# Fitting a minibinder to a Halobellus HPr protein

The binder covers a mostly helical surface of an HPr family phosphocarrier protein from Halobellus, where small and hydrophobic side chains lie among serines, a glutamine and an arginine. Every structure and outcome here comes from computation, and none is confirmed by experiment.

Target sequence: MQPEQVASLPSNGGTTDPGGRRFTIASAELASEMATAEGSVVVHHETGLHARPASKFVQTASQFESEIQIRKDGEEANAKSSIAVISLGVGPGEEIQITAEGDDSEAAIERLVELVESDFELDS

Starting binder, 64 residues: SPKAAYKRMLERQIRIGERAIAQLEREIREEPMPPRERRGLEKFLAMLKRDLADLRARLAAANQ

Predicted starting complex, target first:
């Protein structure tokens, strides 16, 4: 049995591994990788995602640290921007997709989908 | 160009924000509603105005 040979790489004077071990920037990037989550939901509220529903949606999204996007019919908007959200023109019966990237992304998606499914009746 | 497309996007969103604010102000003024609902809409109106101010600042910065 032979251990797998590590490729010889020219050392540079900027980075020296005292143990002779090789490391890569990819390992550091994996340690800082952001979590992602997504969900889809139909907006049933009679005003769609306007006025009071839009207010609740944007304010809820803003409680999370994650980057959150909302999408309708291929158009995407920052879920934390009130004008961007209303610019989507989401009407009653239309489906939206919500994506989140960040450490609280799963909680963000769960809360926003729940909000929409409740016809925006959650006040917490 | 990418910068020109960015400026057009900002201008579009500013126009949408202005129309949304005007429409919401009319609804708050003219439509009967429970006080709790009115307060929620007034809170959202304030958010629209803050976001509109931010969009205008971004457009001004892009024009420098």

Two binder helices face the target, with the second making most of the contacts. Each round mutates the template, meaning the best design so far, and is judged against it.

## 1. Glu37Lys

Binder Glu37, on the second helix, grazes target Arg52. Does Glu37Lys damage binding?

Prediction: It doesn't; binding improves, and this becomes the template. Lys37 finds no lasting partner, and binder Leu41 loses its packing against target Arg52. The contacts do not explain the gain.

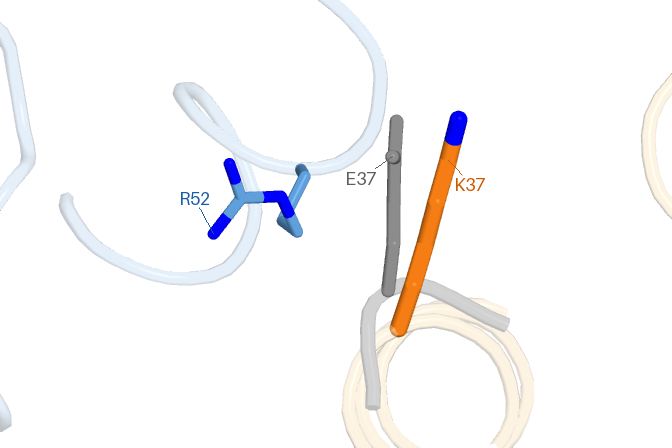
Glu37Lys near target Arg52, with the old side chain in gray, the new one in orange and target residues in blue. Here and below, any dashes link polar atoms that lie close in one sampled model; a bond that most other predictions lack is treated as absent in the text.

## 2. Phe44Asn

Binder Phe44, on the second helix, rests against target Ala51, Ala54, Ser55 and Ser82. Does Phe44Asn give better affinity than the template has?

Prediction: No, far poorer affinity. Asn44 hydrogen-bonds to the backbone of target Ala51 but loses Ala54 and Ser82. A small polar group probably cannot replace the ring's broad cover.

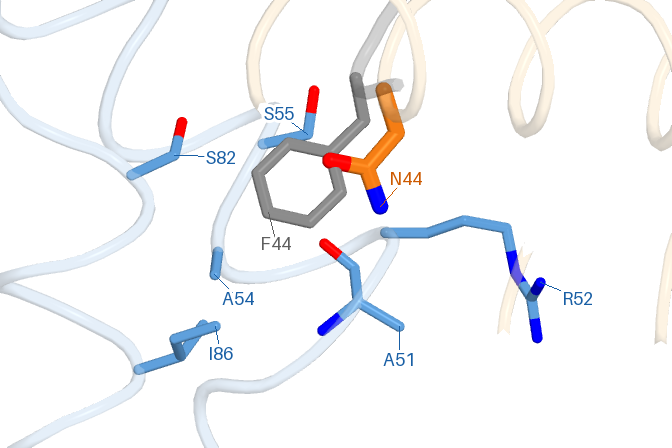
Phe44Asn with target Ala51, Ala54, Ser55 and Ser82.

## 3. Met47Asn

A turn further along, binder Met47 lies against target Val58, Gln59 and Ser82. Is the binder improved by Met47Asn?

Prediction: It appears not; binding worsens sharply. Asn47 only brushes target Ser82, and seems too short and polar to cover Val58.

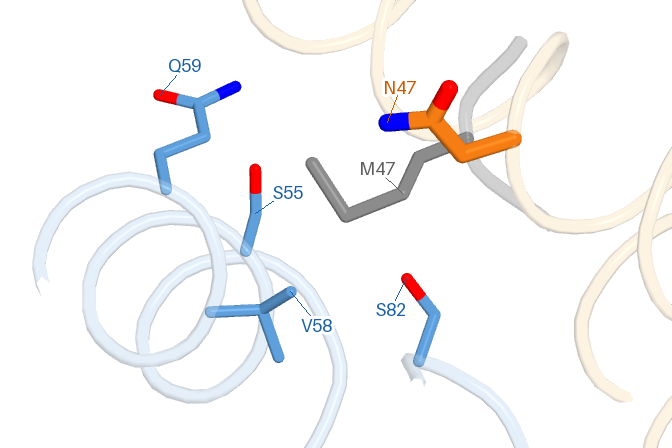
Met47Asn with target Val58, Gln59 and Ser82.

## 4. Arg12Glu + Pro34Asp + Lys43Arg + Phe44Met

Binder Arg12, on the first helix, skims target Ser87, while Pro34 sits in a loop without a partner. Binder Lys43 hydrogen-bonds to target Gln59, and Phe44 covers the patch around target Ala54. Does this variant retain, exceed or fall short of the template's binding?

Prediction: It falls far short. Glu12 and Asp34 make no stable contact, Arg43 loses the hydrogen bond, and Met44 keeps only target Ser55. Losing the ring may matter, but no single mutation can be blamed.

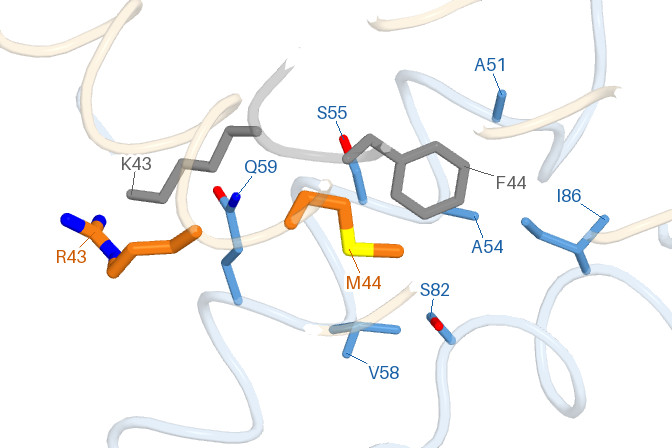
Phe44Met + Lys43Arg with target Ala54, Ser55 and Gln59.

## 5. Ala20Phe

Binder Ala20, on the first helix, just reaches target Ile86. Does Ala20Phe harm binding?

Prediction: It does; binding suffers badly. Phe20 gains contact with target Ile86, so the loss is not obvious from the contacts. Perhaps the ring crowds a space suited to alanine.

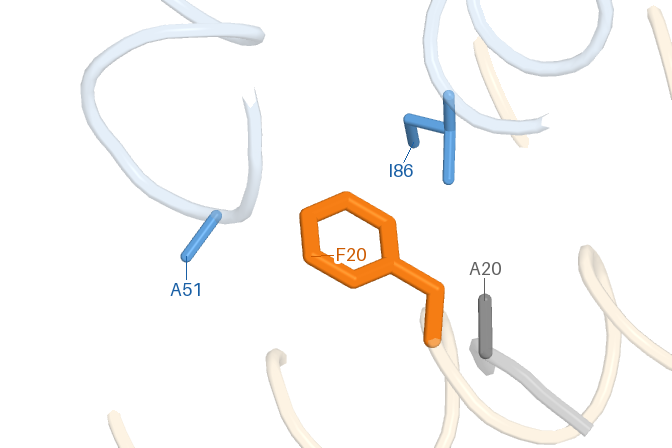
Ala20Phe with target Ala51 and Ile86.

## 6. Leu48Phe

Binder Leu48, on the second helix, leans on target Ser82. Does Leu48Phe raise affinity?

Prediction: No, affinity is poorer. Phe48 adds target Ala51, Ile83 and Ile86, but binder Phe44 loses target Ala51 and Ala54. The neighboring rings may compete for room.

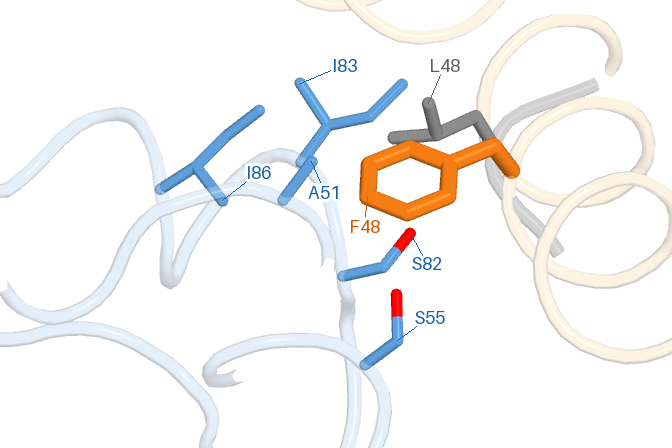
Leu48Phe with target Ala51, Ser82, Ile83 and Ile86.

## 7. Met47His

Binder Met47 still spans target Val58, Gln59 and Ser82. Is Met47His an improvement?

Prediction: It appears not; binding is much worse. Like asparagine, histidine keeps only a faint touch on target Ser82. The site seems to need methionine's flexible, nonpolar reach.

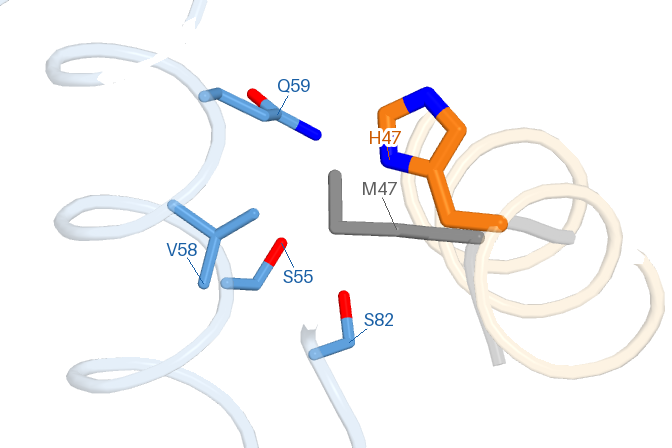
Met47His with target Val58, Gln59 and Ser82.

## 8. Leu48Ile

Leu48Ile swaps the binder residue against target Ser82 for its isomer. Does the variant match, exceed or fall short of the template?

Prediction: It falls short. Ile48 meets target Ile83 instead of Ser82. With size unchanged, the different branching is a likely cause.

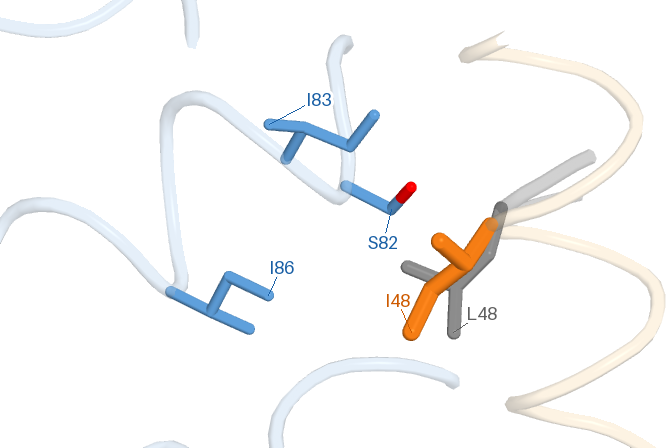
Leu48Ile with target Ser82, Ile83 and Ile86.

## 9. Gln13Tyr + Ile16Val + Leu41Asp + Leu55Tyr

On the binder's first helix, Gln13 skims target Ile83, Ala84 and Ser87, and Ile16 sits against target Ile86 and Ser87. On the second, Leu41 grazes target Arg52 and Leu55 meets target Ile83. Do these mutations damage binding?

Prediction: They don't; binding improves, and all four enter the template. Tyr13 settles onto the residues glutamine only skimmed, and Val16 adds target Ile83. Asp41 forms a salt bridge with target Arg52, while Tyr55 keeps Ile83 and hydrogen-bonds to target Ser81. Fuller packing and charge pairing could both help, but their shares cannot be separated.

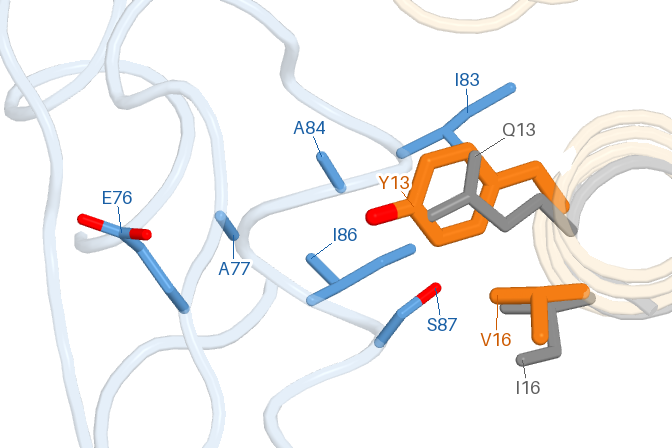
Gln13Tyr + Ile16Val with target Ile83, Ala84, Ile86 and Ser87.

## 10. Gly17Leu

Binder Gly17, on the first helix, lightly touches target Ile83. Does Gly17Leu give better affinity?

Prediction: No, far poorer affinity. The binder can no longer be placed reliably on the target. Glycine may allow a close approach that leucine blocks.

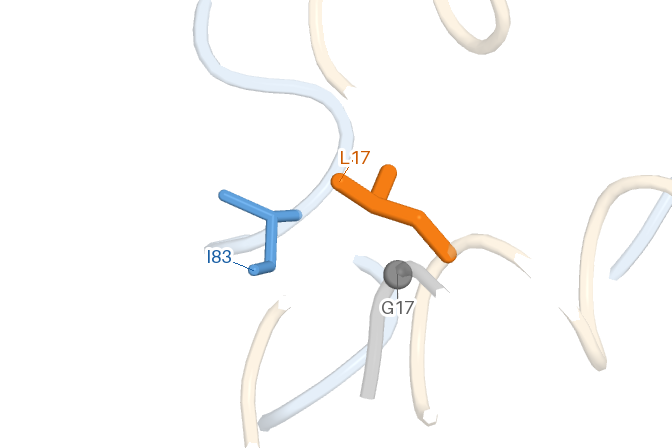
Gly17Leu with target Ile83.

## 11. Asp51Tyr

Binder Asp51, on the second helix, hydrogen-bonds to the side chain and backbone of target Ser82 and rests against Ile83. Does Asp51Tyr improve the binder?

Prediction: It appears not; binding worsens greatly. No trustworthy arrangement of the complex emerges. Tyrosine is probably too large for this snug polar site.

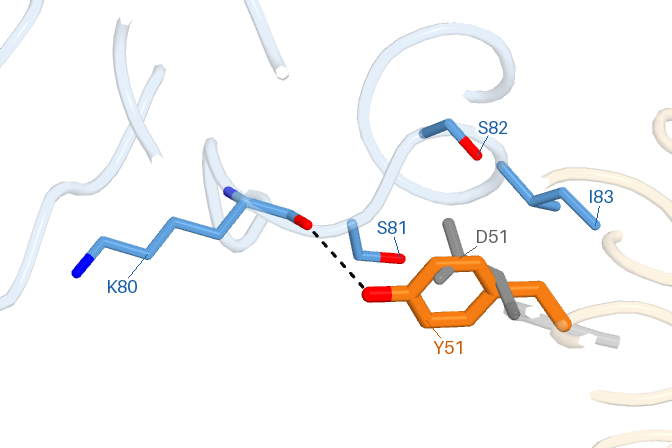
Asp51Tyr with target Ser81, Ser82 and Ile83.

## 12. Glu11Arg

Binder Glu11, on the first helix, has no regular partner on the target. Does Glu11Arg retain, exceed or fall short of the template's binding?

Prediction: It roughly retains it, and the template stays. Arg11 also remains unengaged, which probably explains why reversing the charge matters little.

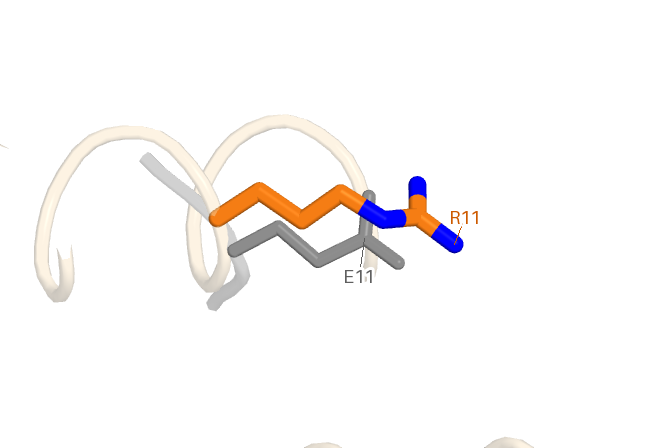
Glu11Arg, with no target residue near enough to draw.

## 13. Asp51Ser

Binder Asp51 hydrogen-bonds to target Ser82 and lies beside Ile83. Does Asp51Ser damage binding?

Prediction: It doesn't; binding is about the same, and the template keeps aspartate. Ser51 stays against target Ile83 and bonds to Ser81 instead. Taken with tyrosine, this suggests that compact size and hydrogen bonding matter more than charge.

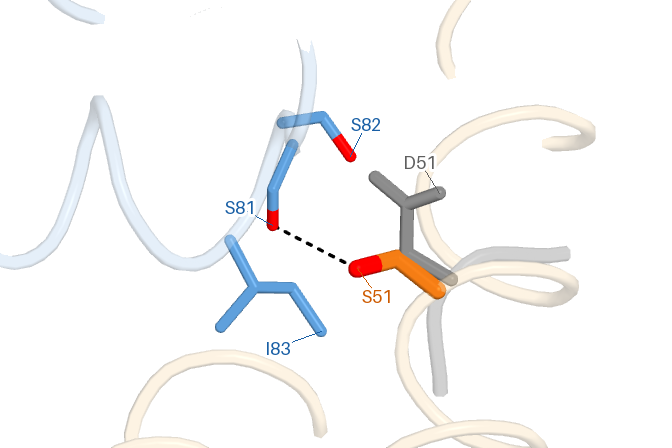
Asp51Ser with target Ser81, Ser82 and Ile83.

## 14. Tyr55Arg

Binder Tyr55 hydrogen-bonds to target Ser81 and covers Ile83. Does Tyr55Arg give better affinity?

Prediction: No, poorer affinity. Arg55 keeps both contacts, but binder Lys43 loses its hold on target Gln59. That loss, or poorer cover of Ile83 without a ring, may be responsible.

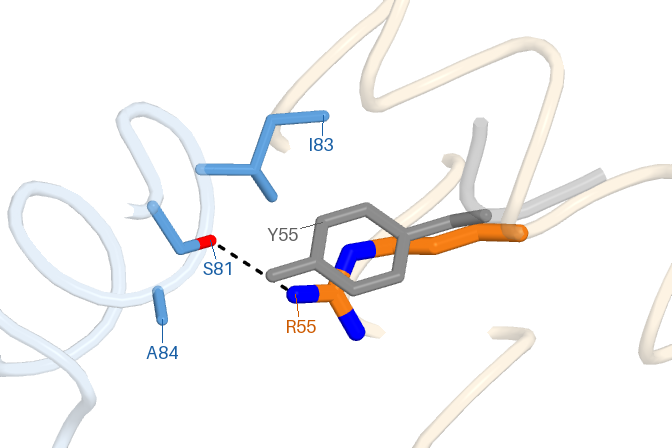
Tyr55Arg with target Ser81, Ile83 and Ala84.

## 15. Arg12Glu + Ala20Leu + Leu52Val + Tyr55Leu

Binder Arg12 now forms a salt bridge with target Glu75. Binder Ala20 and Leu52 brush target Ile86 and Ile83 respectively, and Tyr55 bonds to target Ser81. Is the binder improved by this set?

Prediction: It appears not; binding is far worse. The binder's placement becomes too uncertain to read contacts. Charge repulsion from target Glu75, crowding at binder position 20 and the lost tyrosine hydroxyl are plausible causes, none isolated here.

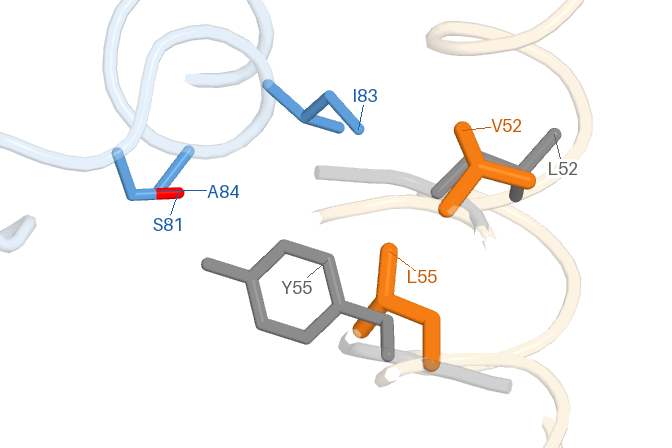
Tyr55Leu + Leu52Val with target Ser81, Ile83 and Ala84.

## 16. Leu48Trp

In this template, binder Leu48 only grazes target Ser82, Ile83 and Ile86. Does Leu48Trp match, exceed or fall short of its binding?

Prediction: It falls short. Trp48 reaches target Ala51 and hydrogen-bonds to target Ser55, but binder Lys43 loses target Gln59 and binder Val16 loses target Ile83. The bulky ring may shift the binder's seating.

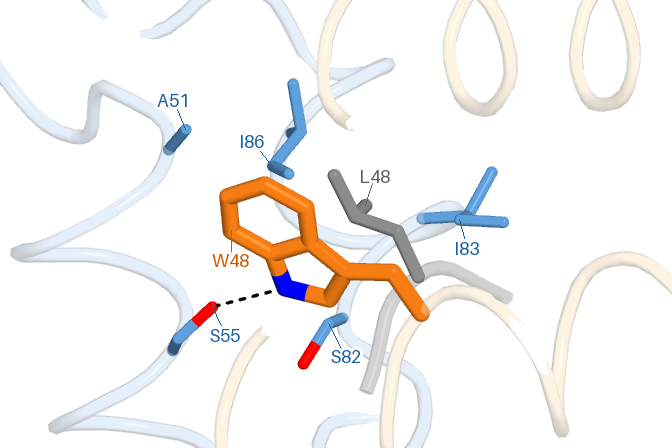
Leu48Trp with target Ala51, Ser55 and Ser82.

## 17. Leu48Met

Leu48Met puts an unbranched chain where the binder skims target Ser82, Ile83 and Ile86. Does it harm binding?

Prediction: It does; binding suffers. Met48 makes the same light contacts, while binder Val16 loses target Ile83 and binder Met47 loses target Ser55. Since every replacement tried here does worse, leucine's shape may support the surrounding packing.

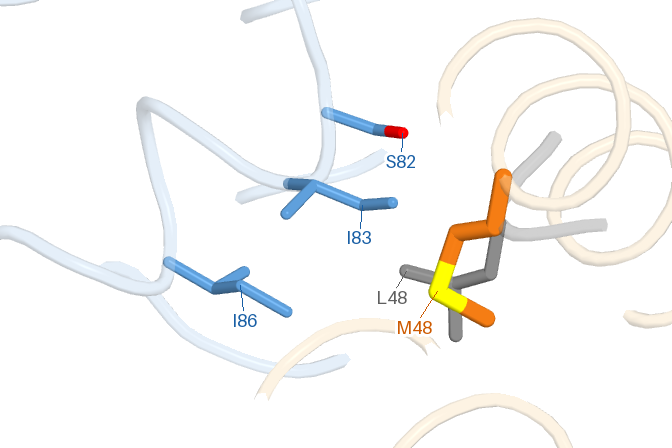
Leu48Met with target Ser82, Ile83 and Ile86.

## 18. Phe44Trp

Binder Phe44 now rests on target Ala51, Ala54 and Ser55. Does Phe44Trp give better affinity?

Prediction: Yes, better affinity, and the mutation is kept. Trp44 gives up target Ala51, keeps Ala54 and Ser55, and extends to Val58 and Ser82. A broader ring probably covers this patch of small side chains more fully, consistent with the poor showing of the asparagine and methionine variants.

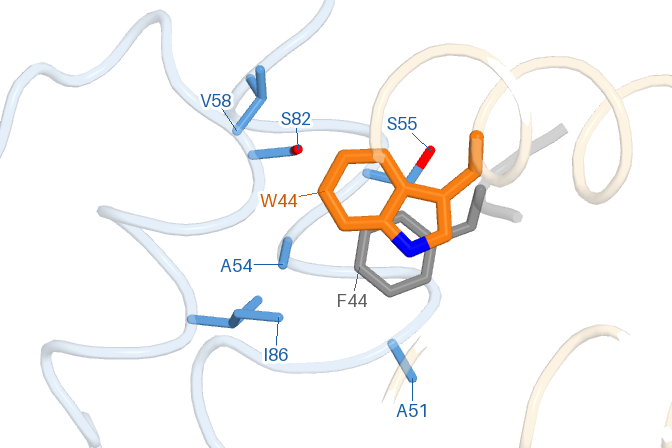
Phe44Trp with target Ala54, Ser55, Val58 and Ser82.

## What this target wants

The best design comes from round 18 and carries Gln13Tyr + Ile16Val + Glu37Lys + Leu41Asp + Phe44Trp + Leu55Tyr. It is predicted to bind far better than the starting binder, with a confidently modelled interface.

Final binder: SPKAAYKRMLERYIRVGERAIAQLEREIREEPMPPRKRRGDEKWLAMLKRDLADYRARLAAANQ

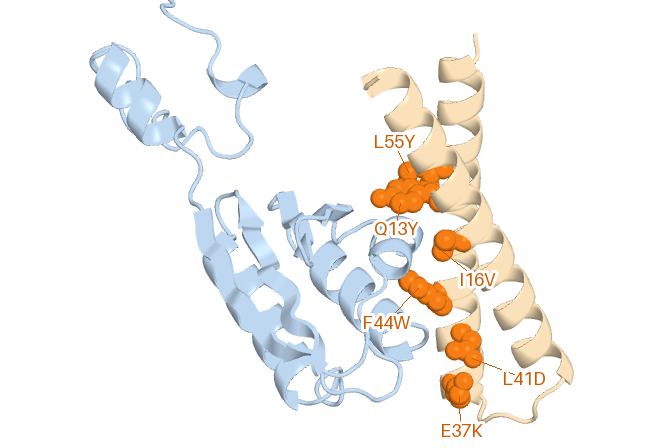
The final complex, with the target in pale blue, the binder in pale orange and side chains that differ from the start as orange spheres.

At the center, the predictions favor a large aromatic at binder position 44, over target Ala54, Ser55, Val58 and Ser82, and methionine at binder position 47, against target Val58 and Gln59. They prefer leucine at binder position 48, and a compact hydrogen-bonding residue, aspartate or serine, at binder position 51, beside target Ser81 and Ser82.

Around this core, the favored design covers target Ile83 with binder Tyr13, Leu52 and Tyr55, and target Ile86 with binder Val16. It pairs binder Arg12, Asp41 and Lys43 with target Glu75, Arg52 and Gln59 respectively, though none of these pairings is tested alone. Lysine is preferred to glutamate at binder position 37 for unclear reasons, despite the like charge of target Arg52 nearby.

The predictions disfavor bulk at binder positions 17, 20 and 51, short polar side chains at 44 and 47, and arginine in place of Tyr55. Added contacts alone are a poor guide, since large rings at binder positions 20 and 48 gain them while predicted binding falls.